Fitting a nanobody to a charged helical surface

A protein surface that mixes charged and oily side chains poses an awkward chemical problem. A binder gains by covering the oily parts, but any charge it buries must give up water and needs a partner in return. The target here, a head-tail connector protein from Latilactobacillus, offered such a surface, mostly on helices, to a nanobody of 118 residues.

Target sequence: MADERIAEILETVKMNLRIDWKDDDGLIKHKIKRSFKYFETITGATLDFDDDSAELELLLERVRYDWNNALDDFEVNFKREIFALIMTKAVEAEPNGED

Starting nanobody: EVQLVESGGGLVQPGGSLRLSCTASGMTGSLRAMGWYRQAPGNQRELAATIFSGGTELYADSVKGRFTISRDKNTVYLQMNSLKPEDTAVYYCHLVTEDENGDFTAYWGQGTQVTVSS

The predicted pose of the binder on its target:
């Protein structure tokens, strides 16, 4: 993920969470990057996280849950959206996960 | 090093049952999700069922009501009832871990064949 894109997503996260200070920018960026890795790992795909994409909306929600110390509830509340993302991206992916 | 040991596949008649198991060992991070994908000849691999560390279960629509996923520590089970010929596939155990740095890793089993045939 390019640094410019992370900075754009950071500003969106801060706006959604009503954060207007800078002291937590590093922490929030870490949470954004953690969620990037999460979605790419569970789907087995490279995701673009384009504006208005399902993966971006899910990433923003996961970061909000992370910020509020509620990550254990994320899968409960978004299981249908997570399933849809996995199935959509599995159709596009070819590799049998060889790690 | 992470190892996934799968068992429970085989040949069964339509309407029969099988129970798959997969045990993970050698993990250095936390288990975040565990389950099965399946791939029939000529088809793309698809999610059959998964369970997240918090207990949330996901099922493909094609298996809902017939398959039940459960987990006991590092072992995941898939109870497959009312099996149909279209369930014939190689079933791959799938494990997602998260380390202390927030890095996620996926691991795949070697696959176990399930064949439903009269």
């Amino acid at each position: 993920m390019a640094d410019e894109r992370i900075a754009e997503i950071l500003e969106t996260v801060k706006m959604n969470l009503r954060i207007d200070w800078k002291d937590d920018d590093g922490l929030i960026k870490h949470k954004i990057k953690r969620s990037f890795k999460y979605f790419e790992t569970i789907t087995g795909a490279t995701l673009d996280f384009d504006d208005d994409s399902a993966e971006l909306e899910l990433l923003l929600e996961r970061v909000r849950y992370d910020w509020n110390n509620a990550l254990d509830d994320f899968e409960v509340n978004f299981k249908r959206e997570i399933f849809a993302l996995i199935m959509t991206k599995a159709v596009e992916a070819e590799p049998n996960g060889e790690d | 090093e992470v190892q996934l040991v799968e068992s429970g596949g085989g040949l069964v008649q339509p309407g029969g049952s099988l129970r798959l198991s997969c045990t993970a060992s050698g993990m250095t991070g936390s288990l975040r999700a565990m389950g099965w994908y399946r791939q029939a000849p000529g088809n793309q691999r698809e999610l059959a069922a998964t369970i997240f560390s918090g207990g949330t279960e996901l099922y493909a629509d094609s298996v809902k009501g017939r398959f039940t996923i459960s987990r006991d520590k590092n072992t995941v089970y898939l109870q497959m009832n009312s099996l149909k010929p279209e369930d014939t596939a190689v079933y791959y155990c799938h494990l997602v871990t998260e380390d202390e740095n927030g890095d996620f890793t996926a691991y795949w089993g070697q696959g176990t064949q399930v064949t439903v045939s009269s």

All structures and outcomes here were computed, not measured, with each predicted complex judged at its interface. Residues are numbered sequentially along each chain, without an antibody numbering scheme.

In the starting model, the nanobody's CDR3 loop lay against the target's Arg34, Lys37, Tyr38 and Thr41, while CDR2 met the target's Glu75, Lys79 and Phe83. Framework residues covered the target's Phe83 and Ile86. In each round a script edited the nanobody, and the variant was compared with the incumbent, the best design so far.

Round 1 changed threonine 56 to valine in CDR2, where the threonine rested against the target's Glu75 and Lys79. The variant underperformed in silico and was set aside. Valine kept both neighbours and added the target's Val76, and the backbone of the binder's Glu57 gained a hydrogen bond to Lys79. These gains did not explain the decline. Valine has threonine's shape without its hydroxyl, which may have mattered between charged residues.

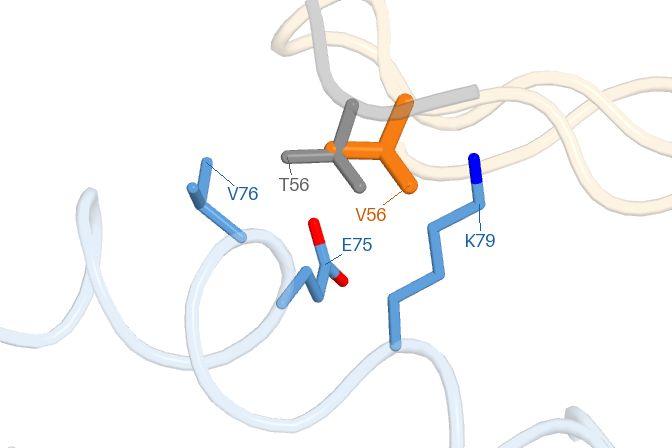
Threonine 56 to valine beside Glu75, Val76 and Lys79, with the old side chain gray, the new one orange and target residues blue. Here and below, any dashes link polar atoms that lie close in one sampled model; some don't hold up in repeat predictions, and the text doesn't count them.

Round 2 took the next CDR2 residue, glutamate 57, to tyrosine. The glutamate only grazed the target's Lys79. Predicted affinity decreased sharply, and the variant could not be placed reliably on the target. Removing a negative charge near a lysine was a possible cause, since electrostatic attraction does not require close contact.

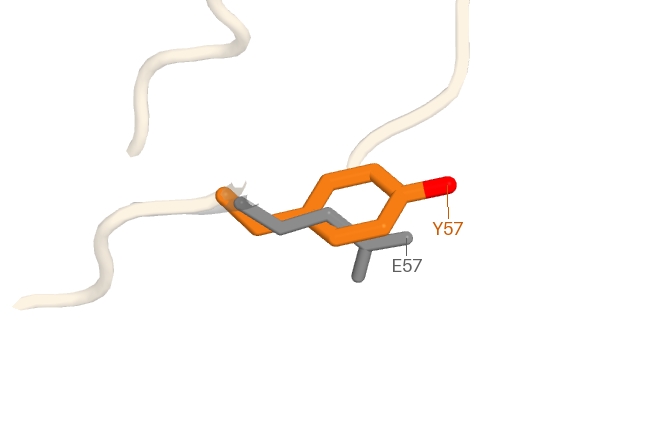
Glutamate 57 to tyrosine, with no target residue near enough to draw.

Round 3 combined threonine 56 to valine with two CDR3 edits, glycine 102 to tryptophan and alanine 106 to leucine. Thr56 lay against the target's Glu75 and Lys79, Gly102 skimmed its Arg34 and Lys37, and Ala106 brushed its Thr41. The combination scored far below the incumbent and gave no dependable complex. With three simultaneous changes, the blame could not be assigned.

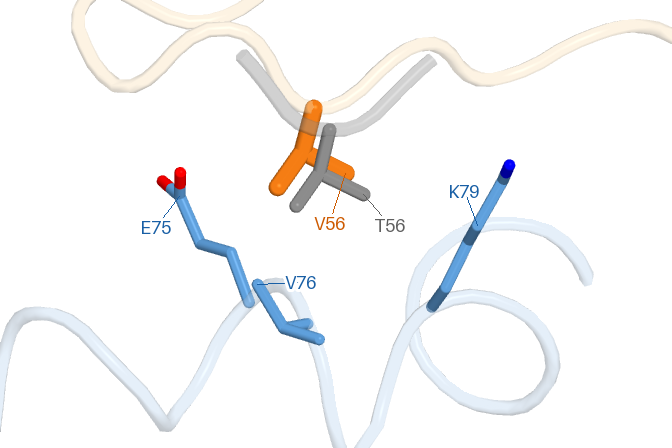
Threonine 56 to valine, with the target's Glu75, Val76 and Lys79.

In round 4 the edit was leucine 58 to asparagine, at a CDR2 position that leaned on the target's Lys79 and Phe83. It was predicted to impair binding severely, and the binding geometry became uncertain. A phenyl ring and the hydrocarbon stem of a lysine make a greasy surface, probably a poor home for a polar amide.

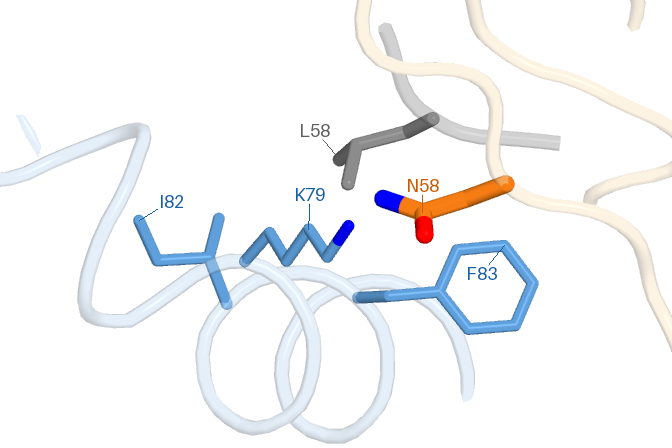
Leucine 58 to asparagine, with the target's Lys79, Ile82 and Phe83.

Round 5 joined threonine 56 to valine with valine 96 to isoleucine and asparagine 101 to serine. Thr56 sat by the target's Glu75 and Lys79, while in CDR3, Val96 met its Thr41 and Asn101 just reached its His30. The variant underperformed badly in silico, with no trustworthy placement. The valine at 56 had been unfavorable alone, but the share of the other edits was unknown.

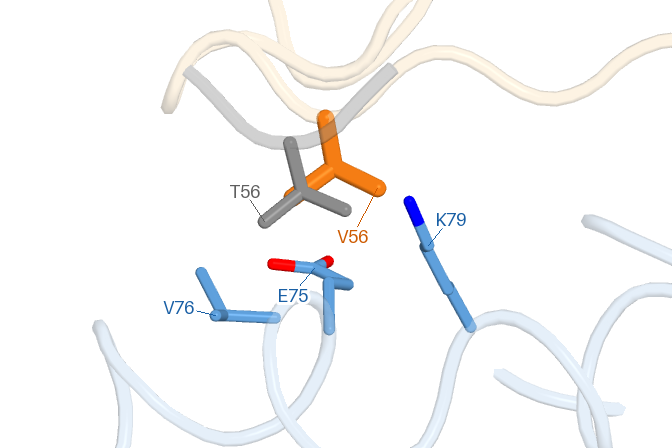
Threonine 56 to valine, near the target's Glu75, Val76 and Lys79.

Round 6 brought phenylalanine 52 to tyrosine, leucine 58 to isoleucine and glycine 102 to aspartate. The original residues touched, respectively, the target's Glu75, its Lys79 and Phe83, and, faintly, its Arg34 and Lys37. Predicted affinity fell steeply, and no credible complex emerged. Putting an acid near two basic residues looked sensible on paper, but this mixture could not test the idea.

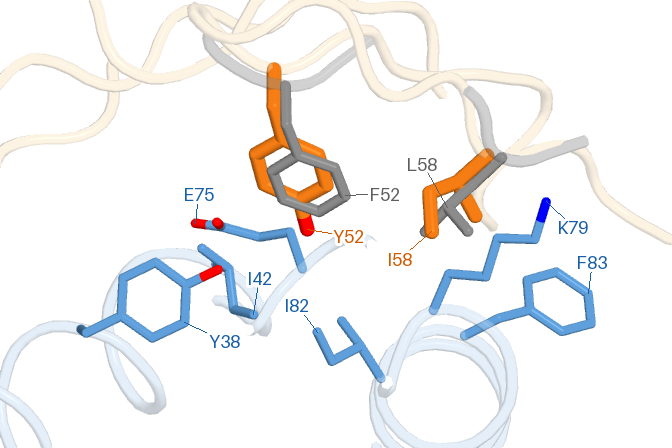
Phenylalanine 52 to tyrosine and leucine 58 to isoleucine, with target residues including Glu75, Lys79 and Phe83.

Round 7 made arginine 32 to aspartate, threonine 56 to valine and phenylalanine 104 to leucine. Arg32, in CDR1, had no stable partner, and Thr56 adjoined the target's Glu75 and Lys79. Phe104, in CDR3, nestled among the target's Lys37, Tyr38 and Thr41, with a backbone hydrogen bond to Thr41. The design scored far below the incumbent, its orientation unresolved. Either the charge reversal or the lost ring could have added to the cost of the valine.

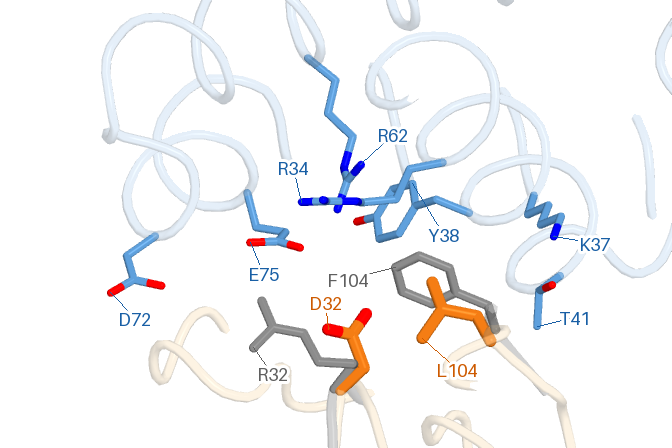
Phenylalanine 104 to leucine and arginine 32 to aspartate, overlaid on the earlier design's pose, with target residues including Lys37, Tyr38 and Asp72.

Round 8 tested alanine 106 to valine alone, where the alanine made only glancing contact with the target's Thr41. This small addition was predicted to impair binding greatly and left no reliable model of the complex. A branched side chain may have crowded the interface or disturbed the base of CDR3.

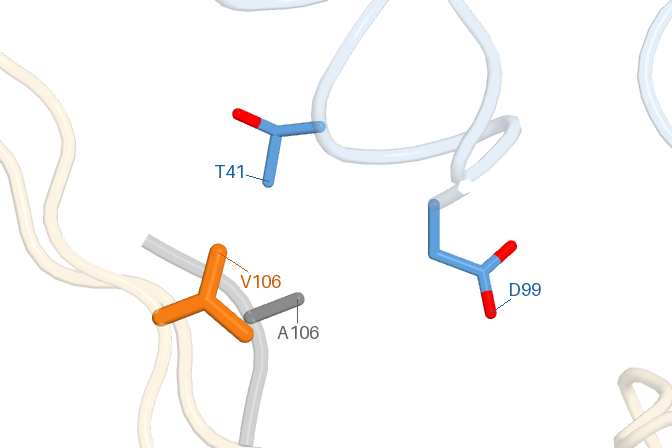
Alanine 106 to valine, with the target's Thr41 and Asp99.

Round 9 changed phenylalanine 104 to isoleucine, replacing the ring that lay among the target's Lys37, Tyr38 and Thr41. Predicted affinity dropped a long way, and the nanobody found no convincing position. Isoleucine is thoroughly nonpolar, so the site apparently needed more than grease, perhaps the breadth of a flat ring.

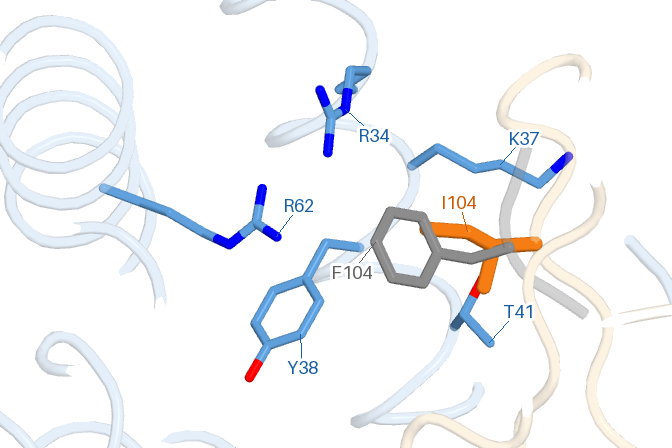
Phenylalanine 104 to isoleucine, with target residues including Lys37, Tyr38 and Thr41.

Round 10 returned to the edge of the target's Thr41 with alanine 106 to isoleucine. The variant underperformed heavily in silico and could not be positioned with confidence. Together with the valine result, this suggested that a lightly touching residue need not have spare room around it.

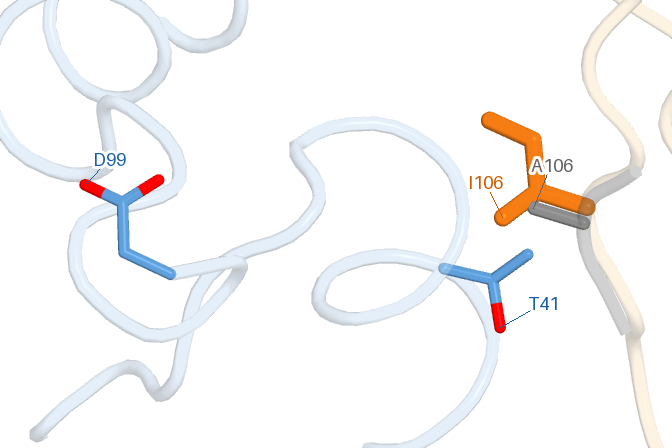
Alanine 106 to isoleucine, with the target's Thr41 and Asp99.

In round 11, phenylalanine 104 to glutamine put an amide where the ring had met the target's Lys37, Tyr38 and Thr41. It scored far below the incumbent, without a well-defined complex. Glutamine can form hydrogen bonds, but that presumably could not replace a broad aromatic surface.

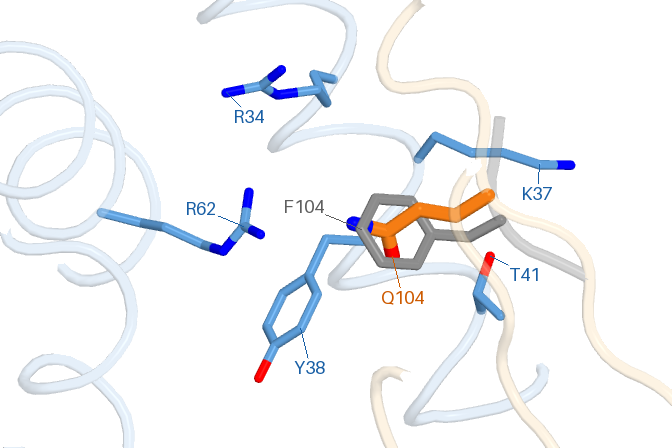
Phenylalanine 104 to glutamine, with target residues including Lys37, Tyr38 and Thr41.

Round 12 grouped phenylalanine 52 to tyrosine, valine 96 to serine and phenylalanine 104 to alanine. Phe52 had touched the target's Glu75, Val96 its Thr41, and Phe104 its Lys37, Tyr38 and Thr41. The set was predicted to impair binding drastically, and its placement was unreliable. Losing the ring at 104 could have sufficed, so little was learned about the other edits.

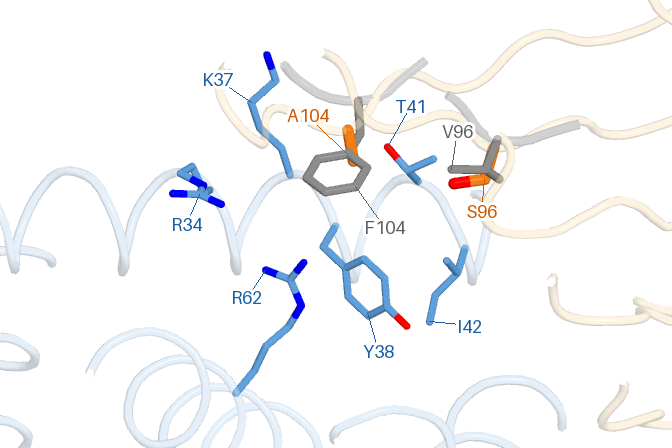
Phenylalanine 104 to alanine and valine 96 to serine, with target residues including Tyr38, Thr41 and Ile42.

Round 13 tried leucine 58 to serine, at the contact with the target's Lys79 and Phe83. A large decrease in predicted affinity followed, with no settled binding mode. Serine, small and polar, probably left the greasy patch uncovered.

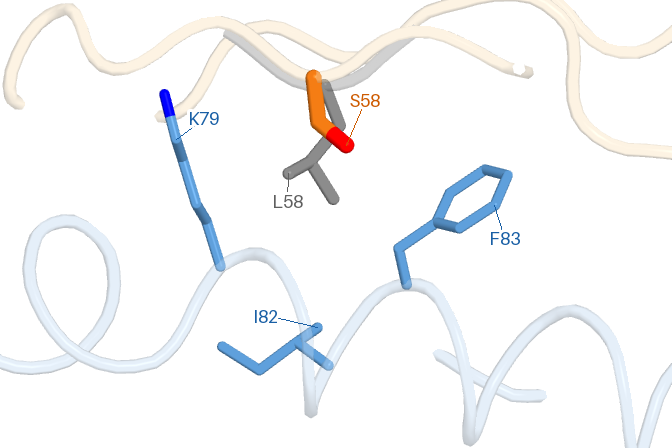
Leucine 58 to serine, overlaid on the earlier design's pose, with the target's Lys79, Ile82 and Phe83.

Round 14 changed leucine 58 to tyrosine, offering the same Lys79 and Phe83 of the target a larger partner. It underperformed by a wide margin in silico and yielded no believable arrangement. Added size was evidently not enough. The patch seemed to prefer a pliable nonpolar chain to either a polar group or a rigid ring.

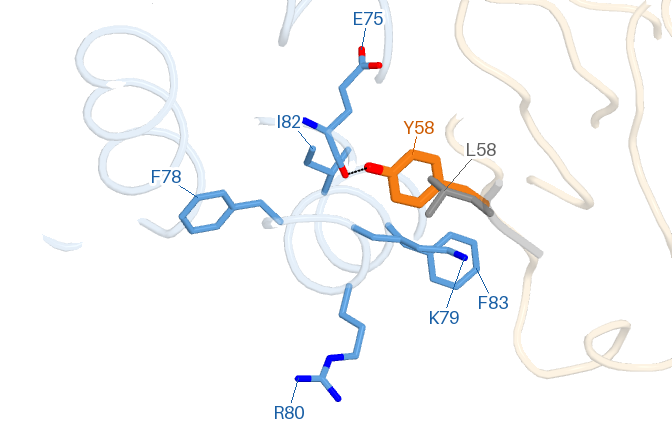
Leucine 58 to tyrosine, with target residues including Lys79, Ile82 and Phe83.

Round 15 changed arginine 32 to valine in CDR1, where the arginine had held no lasting contact with the target. The variant scored far above the starting design and became the incumbent. Val32 settled against the target's Tyr38, and the binder's Phe104 now also reached the target's Arg34. The likely benefit was that a compact nonpolar group covered the tyrosine, while a long, unpartnered positive charge was removed from near a basic helix.

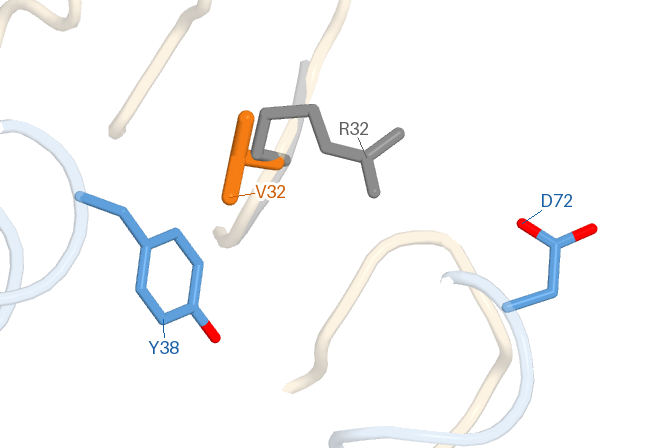
Arginine 32 to valine, with the target's Tyr38 and Asp72.

Round 16, built on the Val32 design, made glutamate 57 to isoleucine at the fringe of the target's Lys79. Predicted affinity decreased greatly, and the edit was dropped. Isoleucine touched the lysine just as lightly, so the contacts offered no explanation. Both replacements tried here removed the negative charge, which may have been what counted.

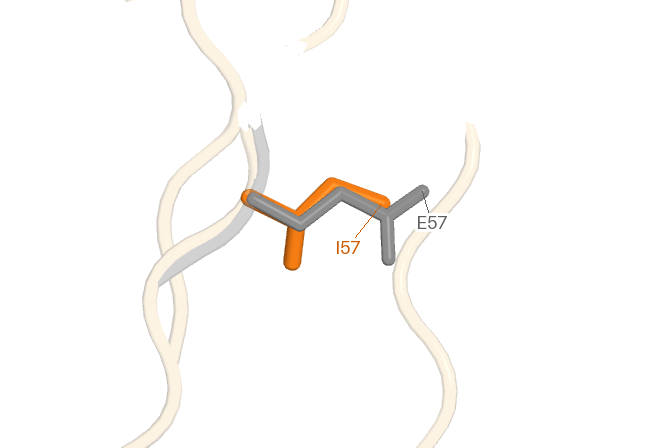
Glutamate 57 to isoleucine, with no target residue within drawing range.

Round 17 changed glycine 102 to tyrosine, where the glycine hardly reached the target's Arg34 and Lys37. The edit was predicted to improve binding and joined Val32 in the new incumbent. The ring lay against the target's His30 and Arg34, although the binder's Asp103 lost its salt bridge to the target's Lys37. Aromatic rings pair well with the flat groups of histidine and arginine, and this packing apparently outweighed the loss.

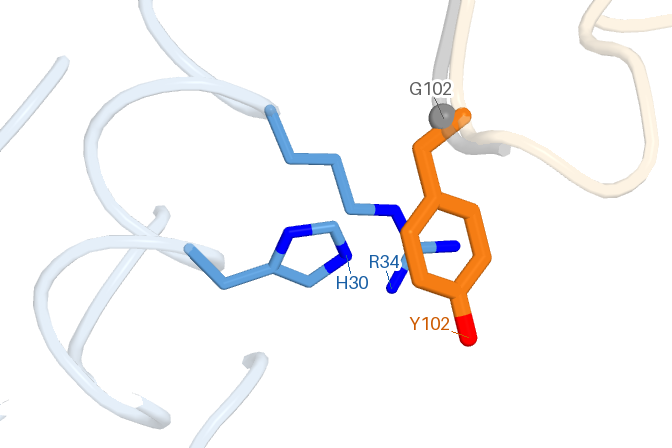
Glycine 102 to tyrosine, with the target's His30 and Arg34.

Round 18 combined leucine 58 to methionine, valine 96 to isoleucine and tyrosine 102 to tryptophan. The outgoing residues touched, respectively, the target's Lys79 and Phe83, its Thr41, and its His30 and Arg34. The variant outperformed the incumbent in silico, and all three edits were carried forward.

Each new side chain kept the old partners and reached further across the target: Met58 to Ile82, Ile96 to Ile42, and Trp102 to Lys31, with a backbone hydrogen bond to Lys37. The binder's Asp103 regained its salt bridge and its Trp108 met the target's Glu98, while its Leu47 slipped off the target's Ile86. Broader packing was the likely benefit, though no single edit could be credited. Trp102 and Ile96 had appeared in the poor variants of rounds 3 and 5, a reminder that a combination does not condemn each member.

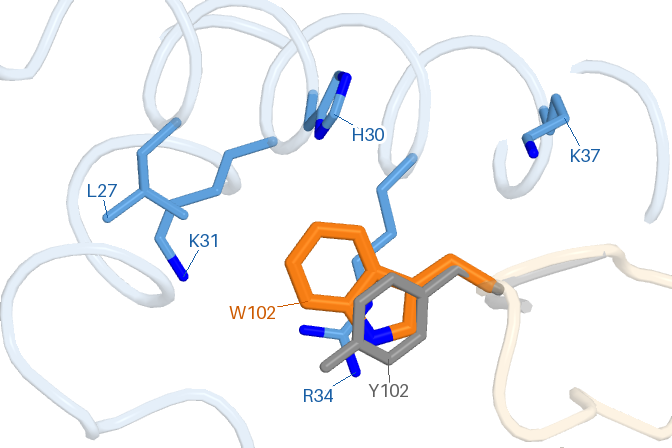
Tyrosine 102 to tryptophan, with the target's Leu27, His30, Lys31, Arg34 and Lys37.

Round 19 changed phenylalanine 104 to proline. By then the ring contacted the target's Arg34, Lys37, Tyr38 and Thr41. The variant scored far below the incumbent, with no reliable fit to the target, and was discarded. Like every other replacement here, proline lacked an aromatic face, and it may also have bent the loop.

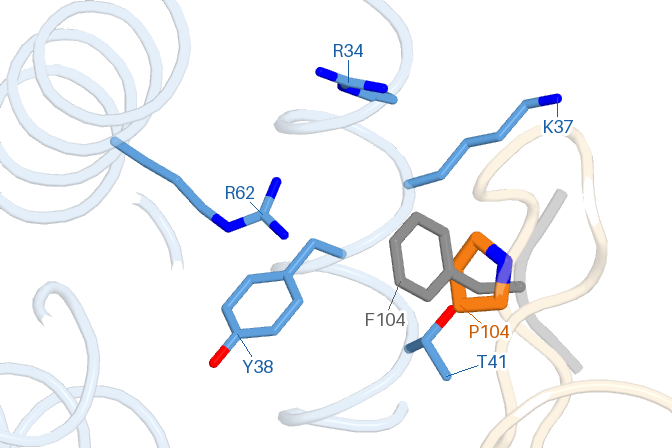
Phenylalanine 104 to proline, with target residues including Arg34, Lys37, Tyr38 and Thr41.

The best design overall was that of round 18, carrying Val32, Met58, Ile96 and Trp102. It scored far above the start, and its interface was predicted with confidence.

Final nanobody: EVQLVESGGGLVQPGGSLRLSCTASGMTGSLVAMGWYRQAPGNQRELAATIFSGGTEMYADSVKGRFTISRDKNTVYLQMNSLKPEDTAVYYCHLITEDENWDFTAYWGQGTQVTVSS

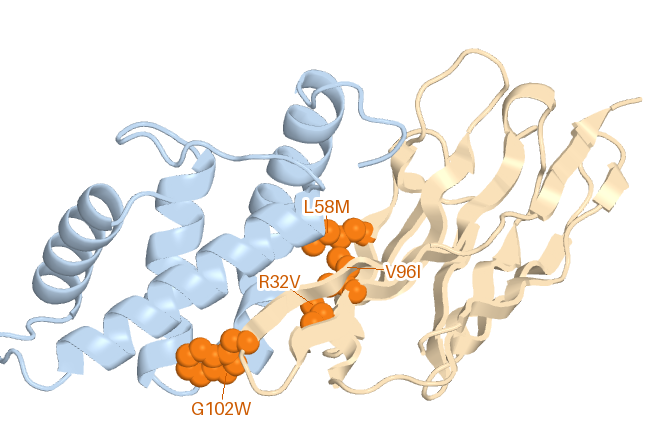
The whole final complex, with the target pale blue, the binder pale orange and side chains that differ from the start as orange spheres.

Along the target's helix from His30 to Ile42, the predictions favored aromatic and nonpolar cover. That meant phenylalanine at binder position 104, tyrosine or tryptophan at 102, valine at 32 against the target's Tyr38, and valine or isoleucine at 96. Salt bridges accompanied this packing in the final model, from the binder's Glu98 and Asp103 to the target's Arg34 and Lys37, and from the binder's Arg45 to the target's Glu98, though none of these binder residues was edited.

Along the target's stretch from Glu75 to Phe83, the predictions favored leucine or methionine at binder position 58, glutamate at 57, and threonine at 56, which in the final model formed a hydrogen bond to the backbone of the target's Val76. They argued against stripping the ring from 104, putting polar or aromatic groups at 58, removing the acid at 57, enlarging Ala106, or leaving an unpartnered arginine at 32.